# Shaping a nanobody against an HMA domain

The surface this nanobody covers consists mainly of a helix, a neighbouring strand and the loop that joins them. It belongs to an HMA domain-containing protein from the grass family, Poaceae, and offers a mixture of hydrophobic side chains, charges and exposed backbone.

Target sequence: MLQQKIVIQLSMSCDKSRSKALTLAARAAGVTSMGITGDGRDQLEVVGDGVDPVCLVSCLRKKLGHAQII

Starting nanobody: QVQLVESGGGLVQPGGSLRLSCVASGFTLSSYSMNWFRQAPGKEREFVAGVDWNSDKTYYADSVKGRFTVSRDDAKNTVYLQMNSLKPEDTGVYYCKRNARSPAGNLWGQGTQVTVSS

Here is the predicted structure of the unmutated complex.
């Protein structure tokens, strides 16, 4: 069993930022489920197997600015 | 042969509805998370909606939430996207994508054109 749950705090929570975050997560290898969470709708939750969290965070930082695994 | 084939696109007026289908061949749909993406001319392909492999849990981009519904029918090996209250900004080519556990597991359909125009 290799199921991972990764939650990433995003610096922005506008519609465009959330759309880019979901697009990046949905393209990532190993991701089986994802969503936007948090009171500010500013956290990306990813569930999967074999997900590379460093690569995911790096891609998010390039597109959206600050992103941090929590 | 493993493939995804989308259908159901077309020209529709603002406020209208369309139902897209994505039929899987060569593999069992129920073993995979399935996503819909769309691409407007000159823009990057963006996530629209998805459904989890084992639980019917669904996910939507903010821009379509409340208007679009993704579903699957494992007996027909098909994923659907019901699109209601369509807007011109929904125009684009809609793609179905299989997510797999391995990095090599990306499978995309050929796409179906949706045009929302008065």
């Amino acid at each position: 069993m290799l199921q991972q749950k990764i939650v990433i705090q995003l610096s922005m929570s506008c519609d465009k930022s959330r759309s880019k975050a979901l697009t990046l997560a949905a393209r990532a290898a190993g991701v089986t489920s994802m969503g936007i969470t948090g009171d500010g709708r500013d956290q990306l939750e990813v569930v999967g197997d074999g997900v590379d969290p460093v690569c995911l965070v790096s891609c998010l930082r390039k597109k959206l600015g600050h992103a941090q695994i929590i | 042969q493993v493939q995804l084939v989308e259908s159901g696109g077309g020209l529709v007026q603002p406020g209208g509805s369309l139902r897209l289908s994505c039929v899987a061949s060569g593999f069992t749909l129920s073993s995979y998370s399935m996503n819909w993406f769309r691409q407007a001319p000159g823009k990057e392909r963006e996530f629209v909606a998805g459904v989890d492999w084992n639980s019917d849990k669904t996910y939507y981009a903010d821009s379509v939430k409340g208007r679009f519904t993704v579903s699957r029918d494992d007996a027909k090996n098909t994923v659907y996207l019901q699109m209601n209250s369509l807007k011109p900004e929904d125009t684009g080519v809609y793609y179905c994508k299989r997510n797999a556990r391995s990095p090599a597991g990306n499978l995309w359909g050929q796409g179906t054109q949706v045009t929302v125009s008065s």

Residues are numbered sequentially along each chain, without an antibody scheme. The binder's framework residues Phe37 and Phe47 lie against the target helix, its CDR3 loop reaches target Ala29 to Val31, and its CDR1 and CDR2 loops meet the strand at target Thr32 to Met34.

All structures and changes in binding here come from computation, not experiment. Each design is compared with the template, meaning the best design so far.

## The helix end and the adjoining strand

The first design carries K97R/S102G in CDR3. Binder Lys97 hydrogen-bonds to the backbone of target Ala26, while Ser102 grazes target Ala29. The predicted effect is negative. The variant cannot be placed reliably on the target, so no contacts are available to explain why, and the starting sequence remains the template.

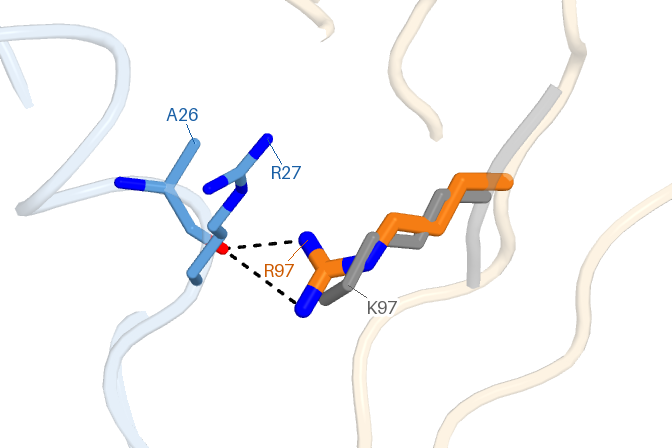
K97R beside target Ala26 and Arg27, with the old side chain in gray, the new one in orange and target residues in blue. In every panel, a dashed line is a polar contact in that particular model; some don't hold up in repeat predictions, and the text doesn't count them.

Y59F removes a hydroxyl from CDR2, where Tyr59 hydrogen-bonds to target Ser33 and rests against target Ser33, Met34 and Gly35. This design is predicted to bind more tightly and becomes the template. Phe59 still covers target Ser33 and Met34, suggesting that the ring supplies the useful contact and that the hydroxyl does not repay the cost of shedding water.

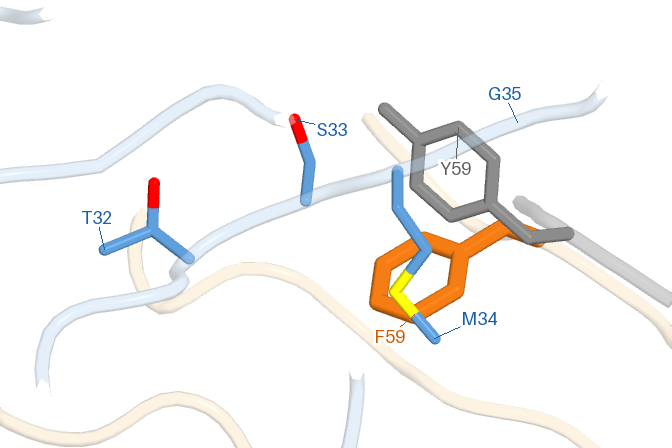
Y59F along target Thr32 to Gly35.

In S33H/D52N, the binder's own Ser33, in CDR1, starts out touching target Thr32 and hydrogen-bonding to its backbone, while binder Asp52 brushes target Thr32 and Ser33. Predicted binding is essentially unchanged, and the template stays. His33 keeps the contact without the bond, Asn52 hardly reaches the strand, and binder Trp53 loses its packing against target Thr32. These losses are apparently either minor or offset.

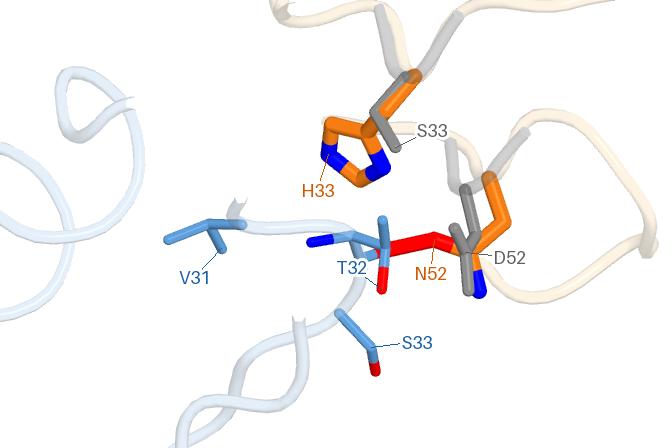
S33H/D52N near target Val31, Thr32 and Ser33.

K97D/S102G reverses a charge in CDR3. In this template Lys97 only skims target Ala26 and Arg27, as Ser102 does target Ala29. The design underperforms in silico. Both new residues make marginal contacts, and two salt bridges disappear: binder Glu44 to target Lys63, and binder Arg101 to target Asp49. Either the reversed charge or the flexible glycine may unsettle the loop.

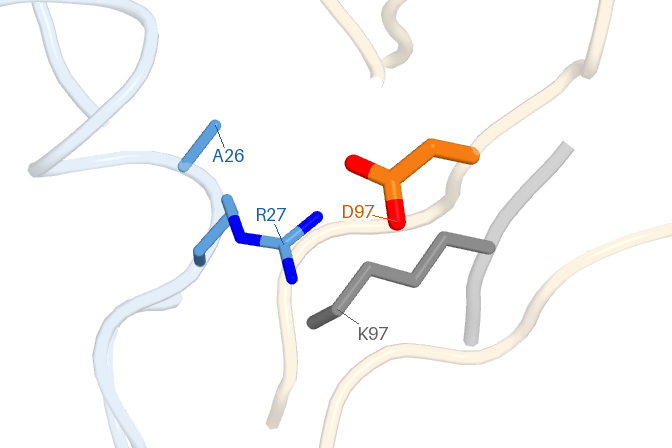
K97D beside target Ala26 and Arg27.

D52E/R101M lengthens binder Asp52, which lightly touches the strand, and replaces Arg101, which contacts target Met1 and forms a salt bridge with target Asp49. The predicted effect is strongly negative. Methionine cannot form that bridge, but with two swaps and no trustworthy model of the complex, the cause remains open.

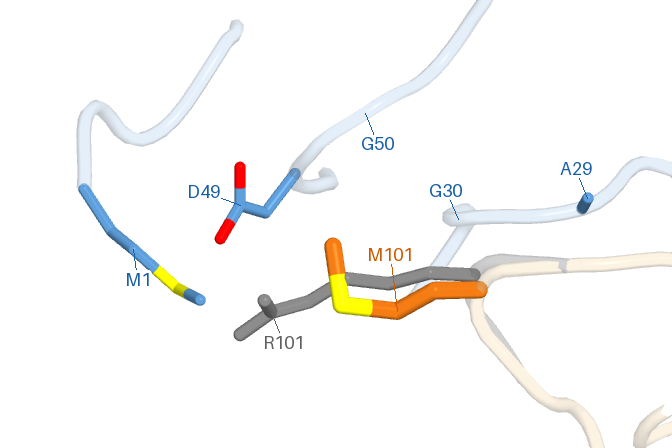
R101M, overlaid on the earlier design's pose, near target Met1 and Asp49.

## The helix edge and the CDR2 tip

P103A/N106E alters two CDR3 residues: Pro103, which now has no consistent target contact, and Asn106, which just reaches target Arg27. The design is predicted to bind much more tightly, and both swaps enter the template. Glu106 forms a salt bridge with target Arg27, while Ala103 makes no lasting contact. The new charge pair probably drives the gain, which comes even though binder Arg101 loses its bridge to target Asp49.

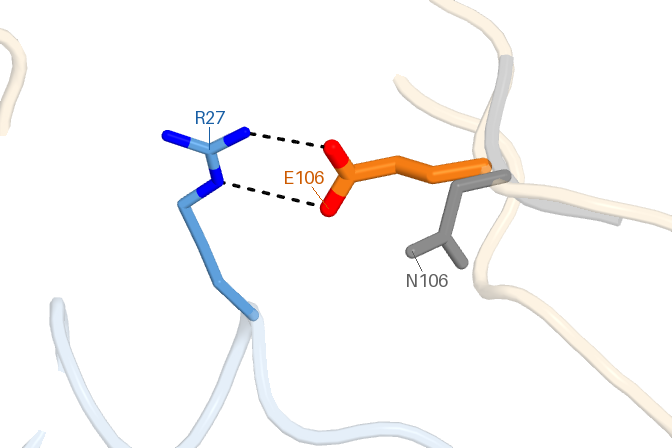
N106E beside target Arg27.

W53N/N54Q acts on CDR2, where Trp53 grazes target Thr32 and Asn54 has no regular partner. It outperforms the template in silico and takes its place. The new residues engage the target no more than the old ones, and binder Asp52 loses packing against target Ser33, so the contacts do not account for the improvement.

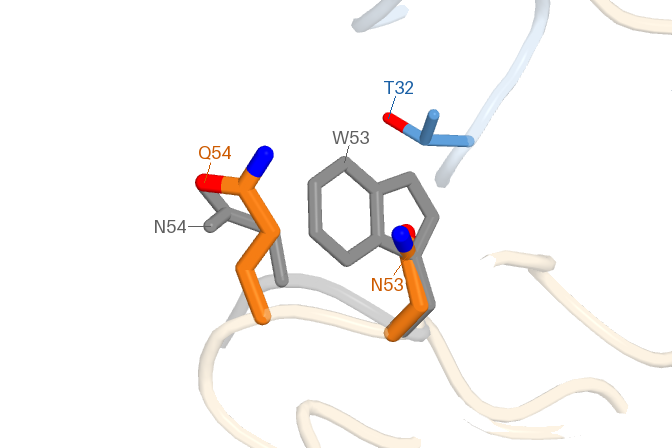
W53N/N54Q near target Thr32.

D52N/E106N neutralizes two binder acids: Asp52, at the fringe of the strand, and Glu106, the partner of target Arg27. The result is predicted to bind far more weakly. Asn52 gains a hydrogen bond to the backbone of target Thr32, and the bridges from binder Glu44 and Arg101 return. However, target Arg27 loses both its salt bridge and its packing with binder Trp108, and binder Ala100 loses packing against target Ala29. The losses seem to outweigh the gains.

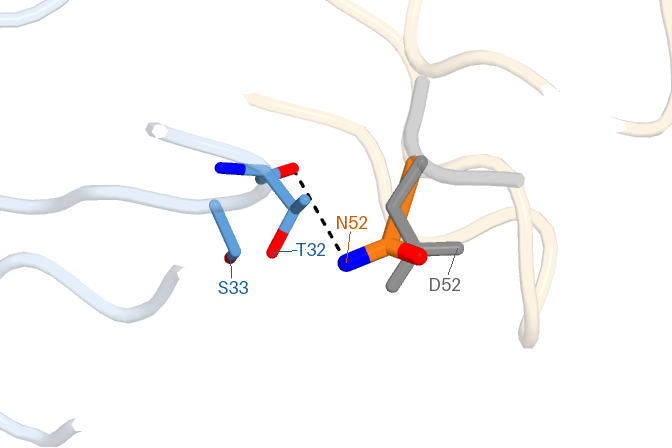
D52N beside target Thr32 and Ser33.

## The face of the strand

F59M puts a flexible chain in place of the binder ring that covers target Ser33 and Met34. Its predicted effect is negative. Met59 touches the same two residues, so the difference may lie in how well a flat, rigid ring fits over them.

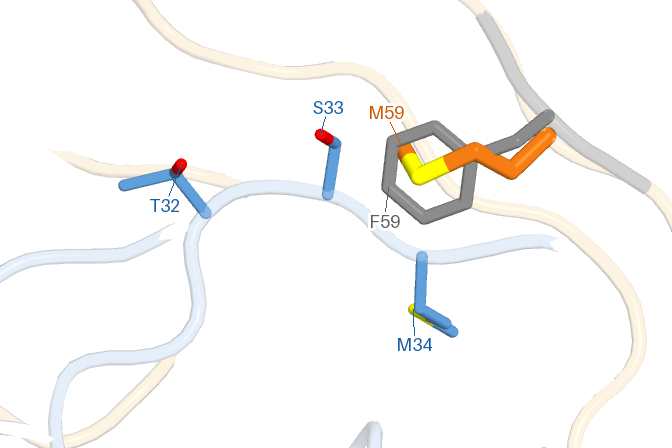
F59M over target Thr32, Ser33 and Met34.

D52E/F59N replaces the same ring with a small amide and extends binder Asp52, which only skirts the strand. This design underperforms badly in silico. Glu52 contacts and hydrogen-bonds to target Ser33, and Asn59 bonds to the backbone of target Met34. Polar bonds may be a poor substitute for aromatic packing, although D52E, now present in two large setbacks, could share the blame.

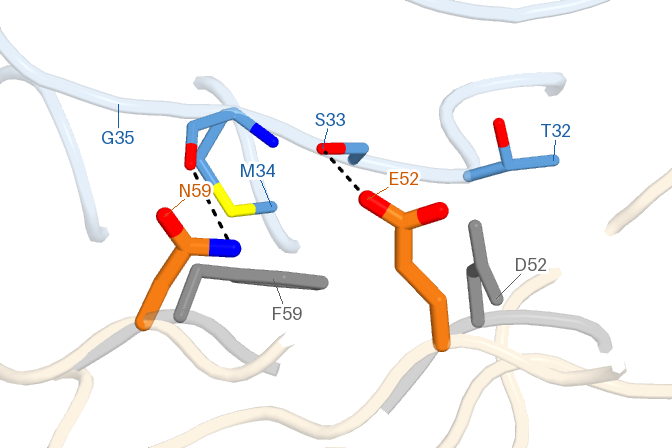
D52E/F59N along target Thr32 to Gly35.

F59I/N99T changes Phe59, over target Ser33 and Met34, together with CDR3 Asn99, which hydrogen-bonds to the backbone of target Val31. The design is predicted to bind more weakly. Ile59 shifts its contacts to target Met34 and Gly35, and Thr99 loses the bond. Either change could be responsible, and regaining the bridge from binder Glu44 to target Lys63 does not compensate.

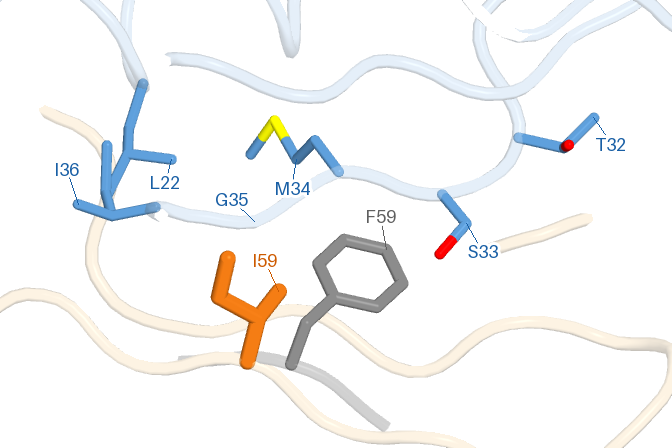
F59I near target Leu22 and Thr32 to Ile36.

F59Y/A100Q restores the hydroxyl over the strand and enlarges binder Ala100, which rests on target Ala29 and shares a backbone hydrogen bond with target Gly30. Here the predicted effect is negative. Gln100 preserves both interactions, while Tyr59 keeps its packing and bonds to the backbone of target Thr32. The outcome agrees with the earlier preference for phenylalanine, though glutamine may contribute.

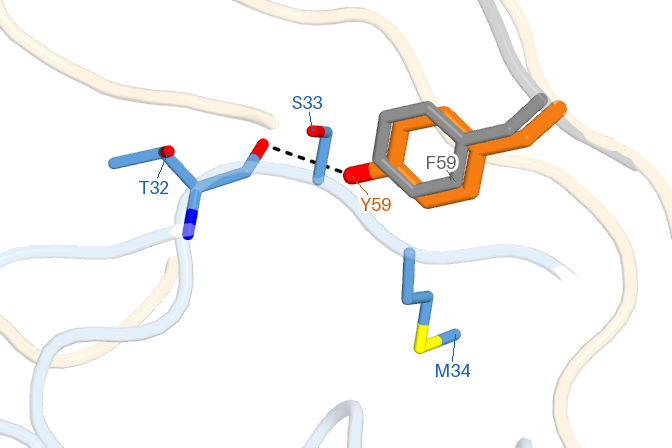
F59Y over target Thr32, Ser33 and Met34.

F59W enlarges the ring lying on target Ser33 and Met34. In silico, it underperforms. Trp59 retains both partners, but binder Glu46 loses its hydrogen bond to target Ser19. The extra bulk may shift how the nanobody sits on the helix.

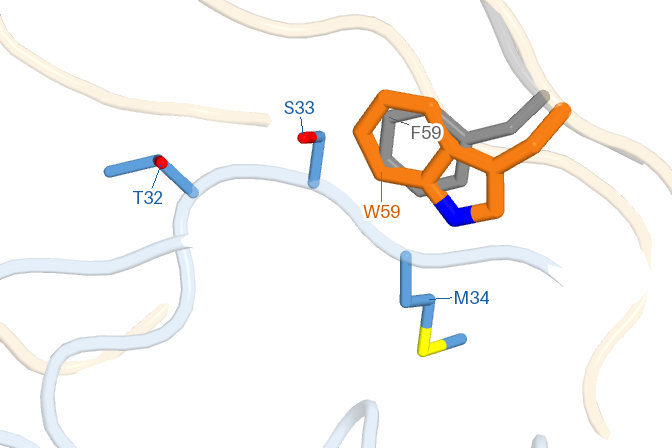
F59W against target Thr32, Ser33 and Met34.

## Polar contacts along the strand and helix

K57R/E106D preserves both charges. CDR2 Lys57 brushes target Ser33, and Glu106 pairs with target Arg27. The design is predicted to bind much more weakly. Arg57 gains a hydrogen bond to target Ser33, but Asp106 makes no salt bridge. Aspartate is one methylene shorter than glutamate and probably lacks the reach, although this design does not separate the two swaps.

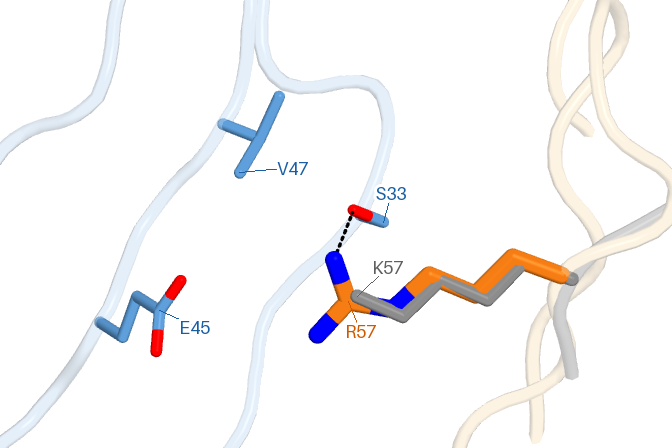
K57R near target Ser33, Glu45 and Val47.

S33N changes only the CDR1 serine that touches target Thr32 and bonds to its backbone. The predicted effect is large and negative. Asn33 stays in contact but loses the bond, and the bonds from binder Asn99 and Ala100 to target Val31 and Gly30 also vanish. The disturbance appears to spread into CDR3.

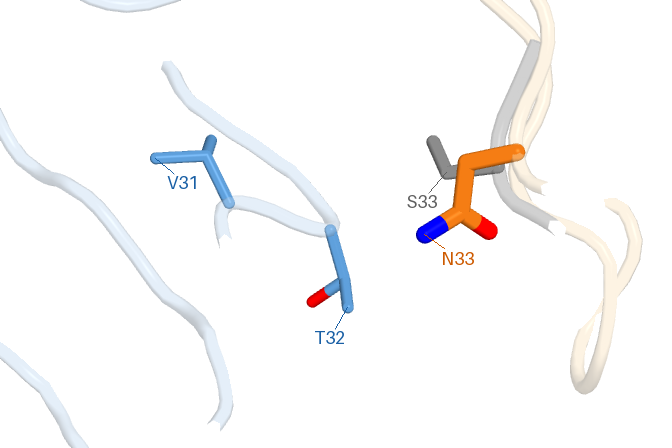
S33N beside target Val31 and Thr32.

S33R replaces that same partner of target Thr32 with a long, charged side chain. It underperforms by a wide margin in silico. Arg33 keeps both the contact and the backbone bond, and binder Phe37 gains packing against target Thr23, so the contacts leave this result unexplained. Size alone is an incomplete answer, since histidine is tolerated alongside D52N in an earlier template.

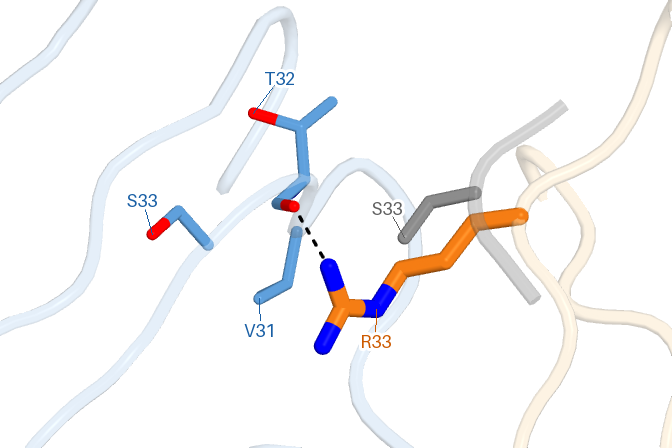
S33R near target Val31, Thr32 and Ser33.

N35H/D52S alters two marginal contacts, from CDR1 Asn35 to target Ala26 and from binder Asp52 to target Thr32 and Ser33. This design is predicted to bind more weakly. His35 presses against target Ala26 and bonds to its backbone, while Ser52 merely grazes target Thr32. Fitting the histidine or losing the aspartate may carry a cost that the contacts do not reveal.

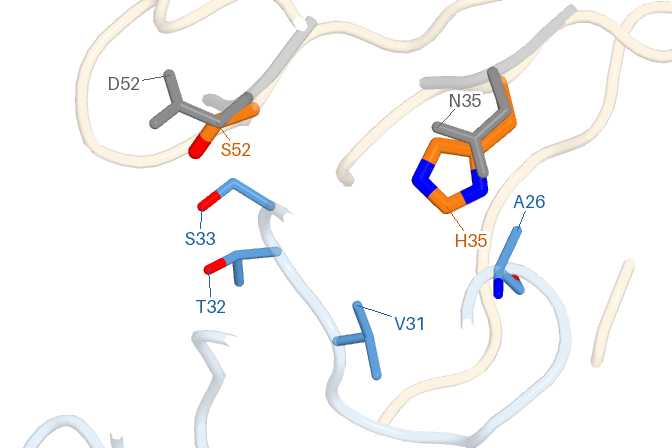
N35H/D52S near target Ala26 and Val31 to Ser33.

E106N, on its own, neutralizes the binder glutamate paired with target Arg27. The predicted effect is strongly negative. Asn106 scarcely reaches the arginine, and binder Ala100 loses its packing against target Ala29. This swap isolates position 106 and supports the inference that its salt bridge underlies the gain from P103A/N106E.

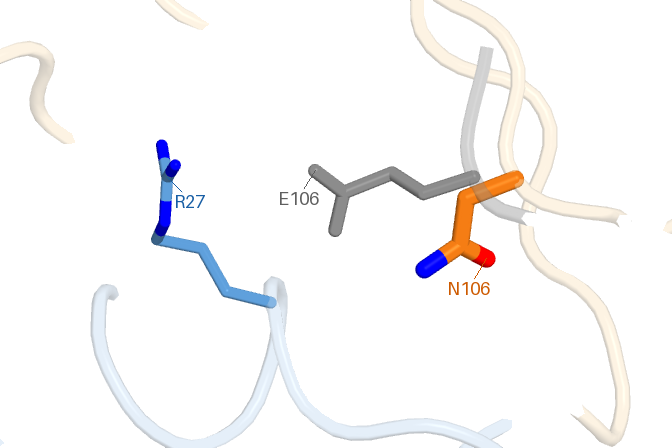
E106N beside target Arg27.

## The whole interface

The best design carries W53N/N54Q/Y59F/P103A/N106E. Its interface is modelled with confidence, and it is predicted to bind far more tightly than the starting nanobody.

Final sequence: QVQLVESGGGLVQPGGSLRLSCVASGFTLSSYSMNWFRQAPGKEREFVAGVDNQSDKTFYADSVKGRFTVSRDDAKNTVYLQMNSLKPEDTGVYYCKRNARSAAGELWGQGTQVTVSS

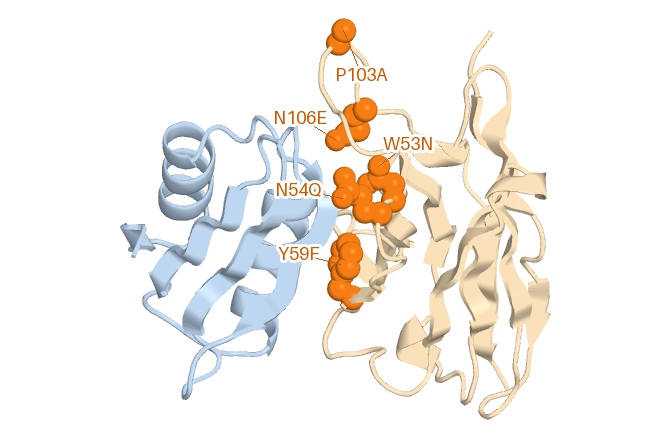
The final complex, with the target in pale blue, the binder in pale orange and side chains that differ from the start as orange spheres.

On the helix, the predictions favor a glutamate at binder position 106 to pair with target Arg27. Binder Phe37, Phe47 and Trp108 supply aromatic packing there, Glu46 bonds to target Ser19, and Asp62 pairs with target Arg18 and Arg41, though no design varies these framework residues.

Along the strand and loop, the predictions favor phenylalanine at binder position 59, over target Ser33 and Met34, and serine at binder position 33, against target Thr32. They also support keeping binder Lys97, Asn99 and Ala100, which bond to the target backbone, although that evidence comes from paired swaps.

The choices they discourage are asparagine and probably aspartate at binder position 106, asparagine or arginine at 33, and larger, more polar or nonaromatic residues at 59. They also argue against giving up the Arg27 salt bridge or the phenyl ring for extra hydrogen bonds, since several designs make that trade and underperform in silico.